The target is a DUF2190 family protein with the sequence: MSDGVYIRQGKSSALNIAAAAVVATVPKDFALAQCRLVRVQVLVAGTAGGAAYDSASVTGNTVANQVGAWPNAVGSYLIDMPCLAGICIIPGAGQTVAVSYD

The starting design is a minibinder of 63 residues: SEAREALLLNVLKESGLTKEEWREYLEREIEYWDSLSEEAKQQQRPFMENFRKRLEEAIEALQ

This is the structural model for those sequences.
């Protein structure tokens, strides 16, 4: 059975992200719940693509904790990765994005 | 990079799960990834491989 589109896009959203941001941190009672970055929508193209990181900080991120990347183009990009420390979104230069996450 | 590995180990320590429970979690995540479309798997492969490697290393370090 397919789930409802809005539920499977994540129960949470962060809209109009135009600069590096931590949109969620690790759950306090992780044992049965975890953050998951479900999807990134590029709403406004910039000059470069963006990236997402398993992190509670906008600094110090590297490929070692990267969970996703998306191009500059306006569009919807499935990431669908667990994030065990937090969800950090770094839009590409000039991009505005929205994300769905659990 | 060593700071990032220490952060993941701390996450596992704070979770209250055992090594075996984390291994079961990782196995379920791998099965889930295997069920995705070929396009999604190809796109996310480097992130999935890195996640698997990092989590396996953190699990082995867990007491």
């Amino acid at each position: 059975m397919s789930d409802g589109v809005y539920i499977r896009q994540g129960k949470s959203s962060a809209l109009n992200i135009a600069a590096a941001a931590v949109v969620a941190t690790v759950p306090k009672d992780f044992a049965l719940a975890q953050c998951r970055l479900v999807r990134v929508q590029v709403l406004v193209a910039g000059t470069a693509g963006g990236a997402a990181y398993d992190s509670a900080s906008v600094t110090g991120n590297t490929v070692a904790n990267q969970v996703g990347a998306w191009p500059n183009a306006v569009g919807s990009y499935l990431i669908d990765m667990p994030c065990l420390a937090g969800i950090c979104i770094i839009p590409g230069a000039g991009q505005t994005v929205a994300v769905s996450y659990d | 990079s060593e700071a990032r590995e220490a952060l993941l180990l701390n996450v596992l320590k704070e979770s209250g799960l055992t090594k075996e429970e984390w291994r079961e979690y990782l196995e379920r995540e791998i099965e889930y990834w295997d069920s995705l479309s070929e396009e999604a798997k190809q796109q996310q492969r480097p992130f999935m491989e890195n996640f698997r490697k990092r989590l396996e290393e953190a699990i082995e370090a867990l007491q």

The site consists mostly of target strands and loops. A nonpolar patch formed by target M81, P82 and L84 meets side chains from all three binder helices. Binder helix 1 also reaches the loop around target S55 to N65, helix 2 faces the charged target residues R36 and D80, and helix 3 runs along target V63 to G68, L78 and I79.

All structures and binding outcomes described here are computed, and none has been measured. Each variant makes one substitution in the incumbent, the best binder design so far, and is compared with it.

F to N at position 51 is predicted to diminish binding sharply. The phenylalanine rests against target M81, P82 and L84, whereas the variant cannot be placed on the target with confidence. A small polar amide is probably a poor replacement for an aromatic ring on this nonpolar patch.

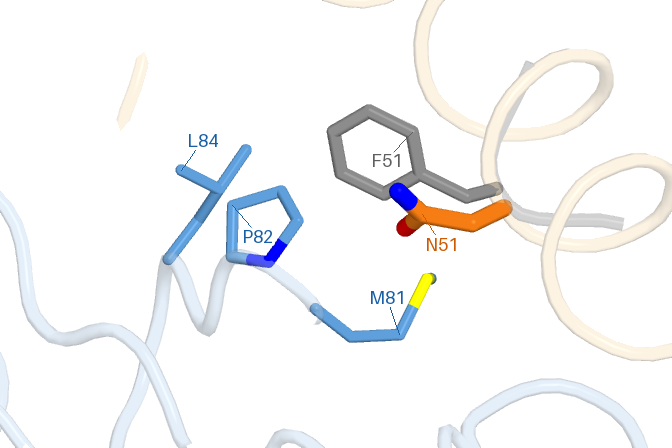
F to N at position 51, overlaid on the incumbent's pose, with the old side chain gray, the new one orange and target M81, P82 and L84 blue. Dashes in these pictures mark polar contacts in a single prediction; the text goes by what most predictions agree on, which may be fewer bonds.

Q to M at position 43 leaves predicted binding about the same, so the starting design remains the incumbent. The glutamine's hydrogen bond to the backbone of target L78 gives way to a glancing contact. Binder W33 and Q44 also lose contacts, but M48, R54 and L55 gain some, which may balance the loss.

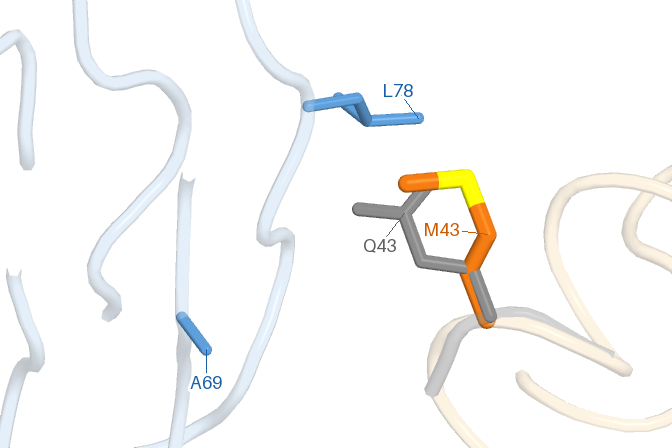
Q to M at position 43, with target A69 and L78.

E to W at position 29 is expected to hurt badly. The glutamate forms a salt bridge with target R36, and with tryptophan no reliable binding arrangement emerges. Either the lost charge or the added bulk could be responsible, and this variant does not separate them.

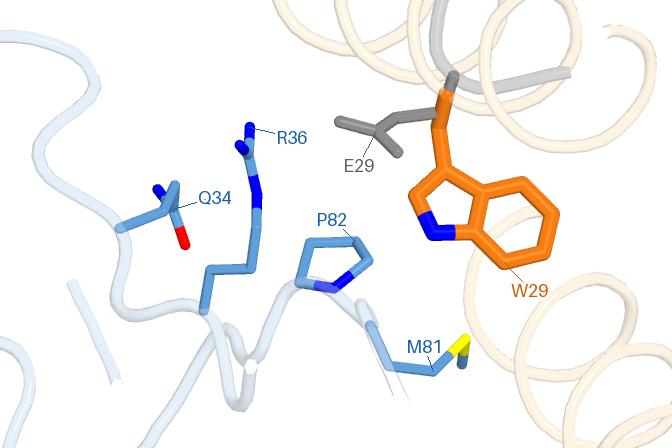
E to W at position 29, with target Q34, R36, M81 and P82.

L to K at position 36 is predicted to boost binding, and the variant becomes the incumbent. From a binder loop, the leucine only grazes target D80. Lysine lies against that aspartate, forms a salt bridge with it and hydrogen bonds to its backbone. This pairing appears to outweigh the cost of bringing a positive charge near target R36.

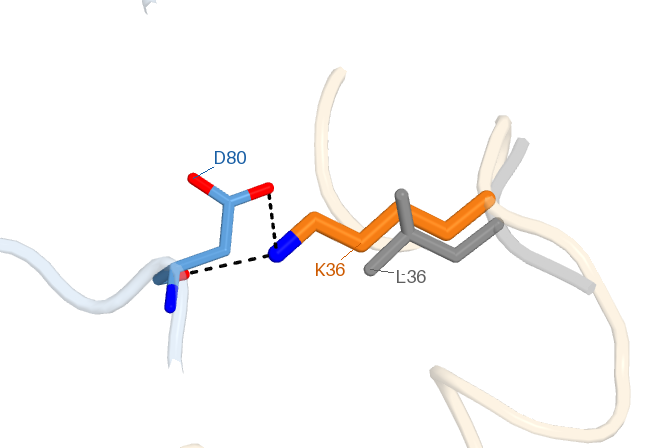
L to K at position 36, with target D80.

W to V at position 22 is expected to hurt. The tryptophan contacts target L84, while the valine meets target L32 instead, and binder V11 also loses its hold on L84. New contacts with target L32 and A33 apparently do not make up for leaving L84 less covered.

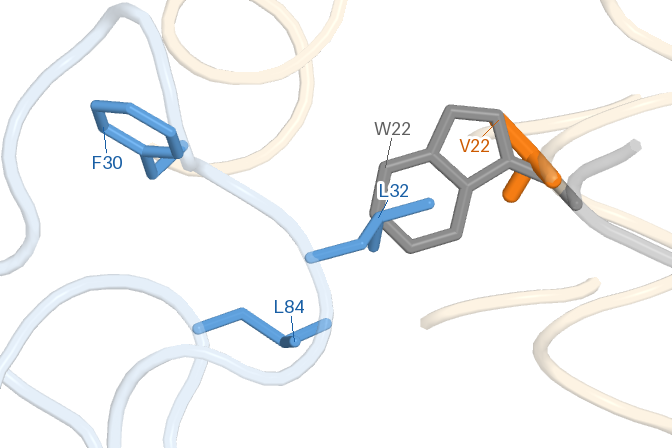
W to V at position 22, with target F30, L32 and L84.

With Y to W at position 32, predicted binding diminishes. The tyrosine sits against target R8, R36 and D80 and hydrogen bonds to D80, whereas tryptophan only brushes R36 and D80. Binder K36 also loses its bond to the target D80 backbone. The larger ring, which has no hydroxyl, seems to fit this charged surface less well.

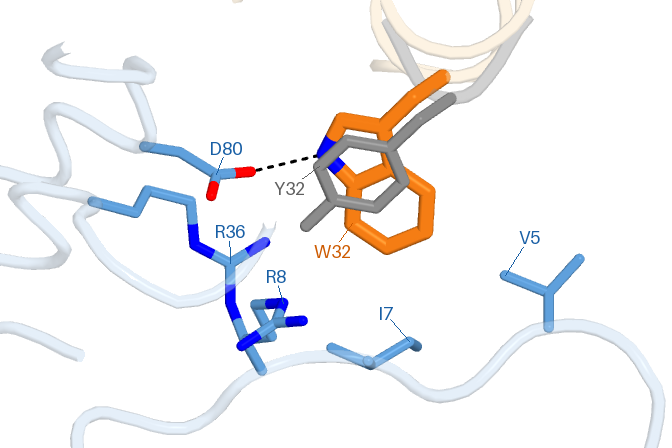
Y to W at position 32, with target V5, I7, R8, R36 and D80.

E to Q at position 29 is predicted to diminish binding greatly. The glutamate's salt bridge to target R36 and contact with target P82 give way to a complex that cannot be modelled confidently. Glutamine is nearly the same size but neutral, so the lost negative charge is the likeliest explanation for both this result and the tryptophan one.

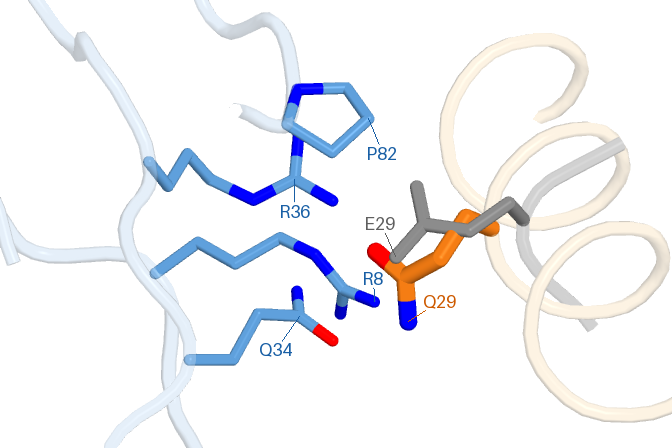
E to Q at position 29, overlaid on the incumbent's pose, with target R8, Q34, R36 and P82.

F to N at position 47 is expected to hurt severely. The ring spreads across target Q66, V67, G68, A69 and M81. Asparagine reaches only V67 and M81, although it adds a hydrogen bond to the V67 backbone. Broad, flat coverage seems to be worth much more here than that bond.

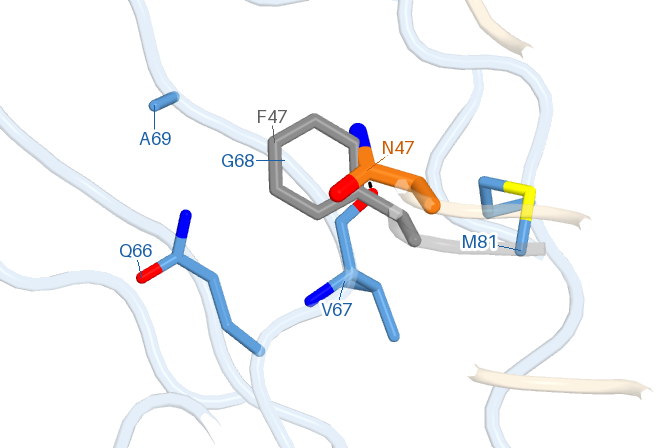
F to N at position 47, with target Q66 to A69 and M81.

F to Y at position 47 makes little difference to predicted binding, and the incumbent keeps phenylalanine. Tyrosine preserves the contacts with target Q66, V67, G68 and M81, though not A69. This fits the idea that the aromatic ring is what the position needs.

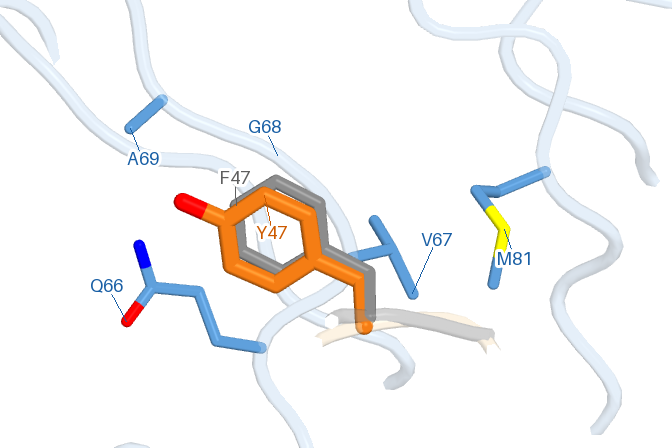
F to Y at position 47, with target Q66 to A69 and M81.

A to H at position 40 is expected to help, and it joins K36 in the incumbent. Alanine makes no consistent contact with the target, while histidine reaches target L78 and I79 and hydrogen bonds to the I79 backbone. Binder Q44 switches its backbone bond from target I79 to V67, and binder K36 loses both its backbone bond and its closeness to target R36. The gain plausibly comes from a ring that offers both contact surface and a polar group at a previously idle position.

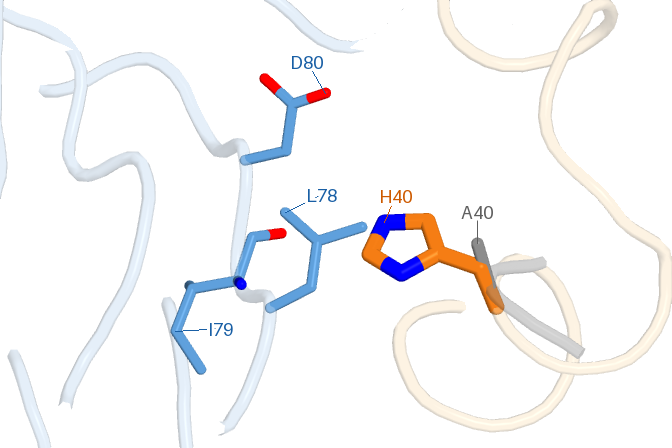
A to H at position 40, with target L78, I79 and D80.

Y to S at position 25 is predicted to be roughly neutral and is not carried forward. The tyrosine leans on target Q34 and L84, whereas serine hydrogen bonds to Q34. Binder V11 loses contact with target L84 and A85, while binder F51 gains contact with target M81. These exchanges may simply cancel.

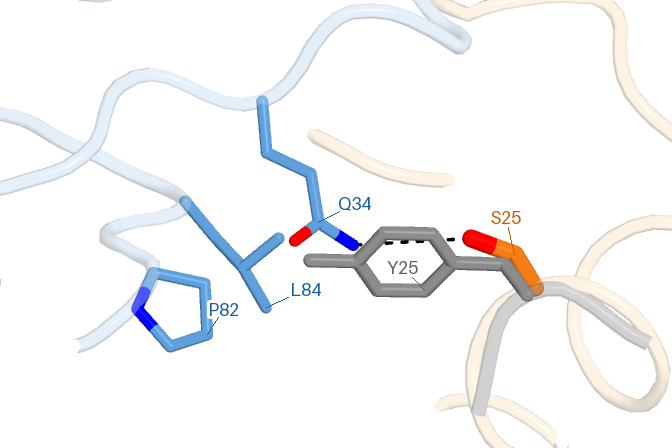
Y to S at position 25, with target Q34, P82 and L84.

F to Y at position 47, now in the binder carrying H40, again leaves expected binding essentially unchanged. Both rings cover target Q66, V67 and G68, and the hydroxyl adds no hydrogen bond to the target. Phenylalanine stays.

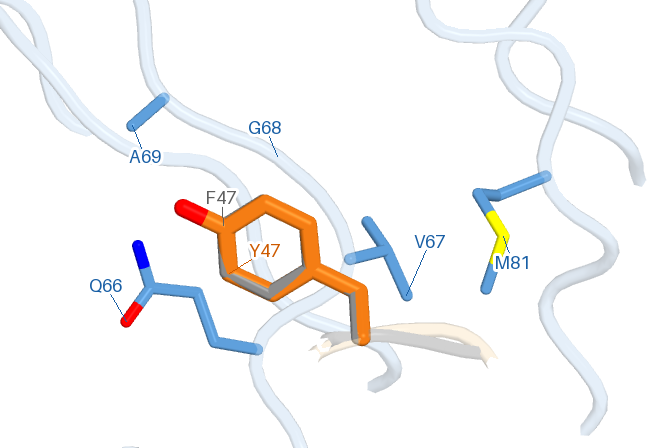
F to Y at position 47, beside target Q66, V67, G68, A69 and M81.

H to S at position 40 diminishes predicted binding. Serine scarcely reaches target L78 and loses the histidine's contact and hydrogen bond with target I79. Binder K36 and Q44 regain bonds to the target backbone, while binder Q43 loses its own. Like alanine, serine is probably too short to span the gap.

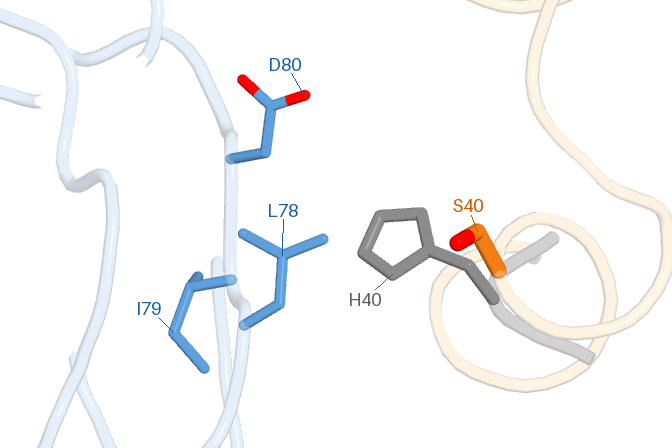
H to S at position 40, with target L78, I79 and D80.

R to S at position 4 is expected neither to help nor to hurt appreciably. The arginine hydrogen bonds to the backbone of target T59 and G60 and lies against G60 and N65, while serine only skims N65. Binder Q44 gains a bond to the target I79 backbone, but the contacts do not clearly explain why so much can be given up.

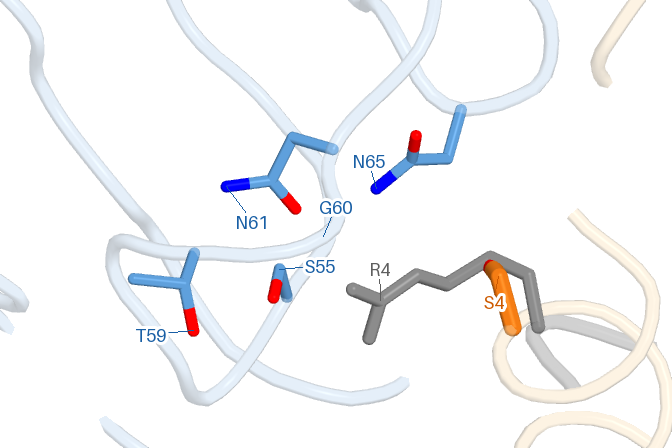
R to S at position 4, with target S55, T59, G60, N61 and N65.

For R to Y at position 4, predicted binding is also about level, and arginine is retained. Tyrosine trades the backbone bonds for a hydrogen bond to target D54 and contacts with target D54, A64 and N65. Meanwhile, binder R54 loses its salt bridge to target D54. Similar outcomes for such different side chains suggest a tolerant position.

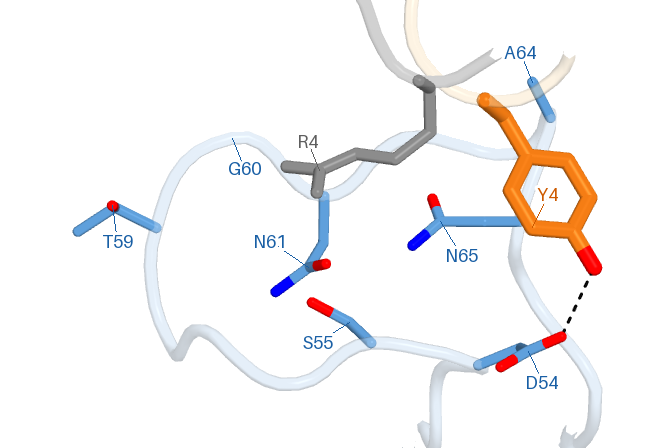
R to Y at position 4, with target residues including D54, T59, G60, A64 and N65.

L to E at position 7 is predicted to boost binding and is adopted. The leucine has no stable partner on the target. Glutamate hydrogen bonds to target S55 and the A56 backbone and rests against target S55 and A85. Binder R4 also gains a bond to target S55 while losing the one to G60. A carboxylate probably suits this loop because it accepts hydrogen bonds that leucine cannot.

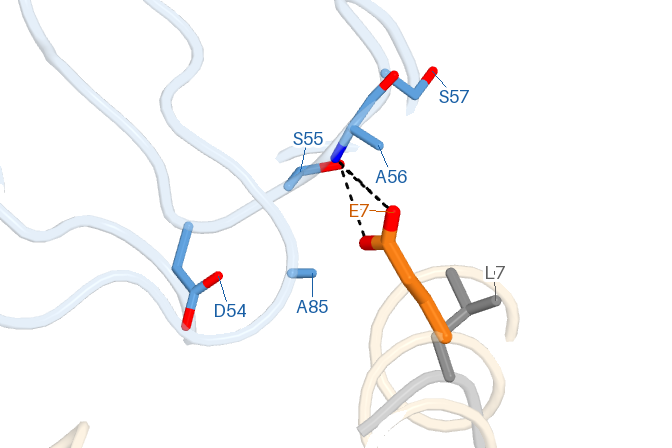
L to E at position 7, with target D54, S55, A56, S57 and A85.

The best design combines L to E at position 7, L to K at position 36 and A to H at position 40. Its interface is modelled with confidence, and it is predicted to bind far better than the starting design.

Its sequence is: SEAREAELLNVLKESGLTKEEWREYLEREIEYWDSKSEEHKQQQRPFMENFRKRLEEAIEALQ

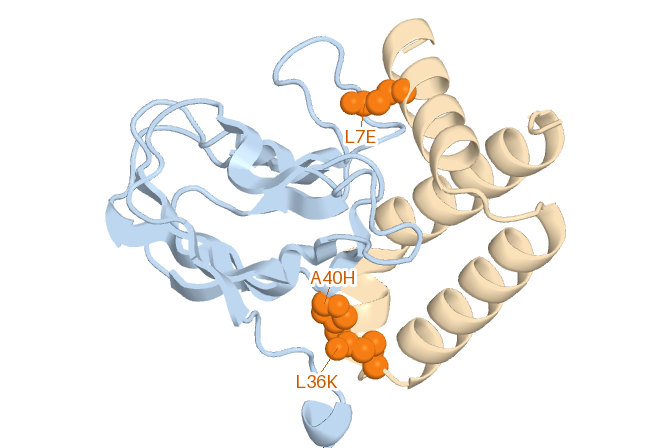
The final complex, with the target pale blue, the binder pale orange and the side chains that differ from the start as orange spheres.

Overall, the predictions favor a binder with large aromatic side chains on the target's nonpolar patch and the adjoining strand. Binder F51 covers target M81, P82 and L84, binder W22 adds to the cover of L84, and either F or Y at position 47 lies across target Q66 to G68.

Around these, they favor matched polar partners. Glutamate at position 29 pairs with target R36, while tyrosine at 32 and lysine at 36 engage target D80. Histidine at 40 reaches target L78 and I79, and glutamate at 7 bonds to target S55 and A56. Binder positions 4, 25 and 43 tolerate the substitutions tried, despite contacting the target.

The predictions weigh most heavily against removing the charge at position 29 or replacing the ring at 47 or 51 with a small polar side chain such as asparagine. They also disfavor shortening the side chain at 22 or 40 and putting tryptophan at 32.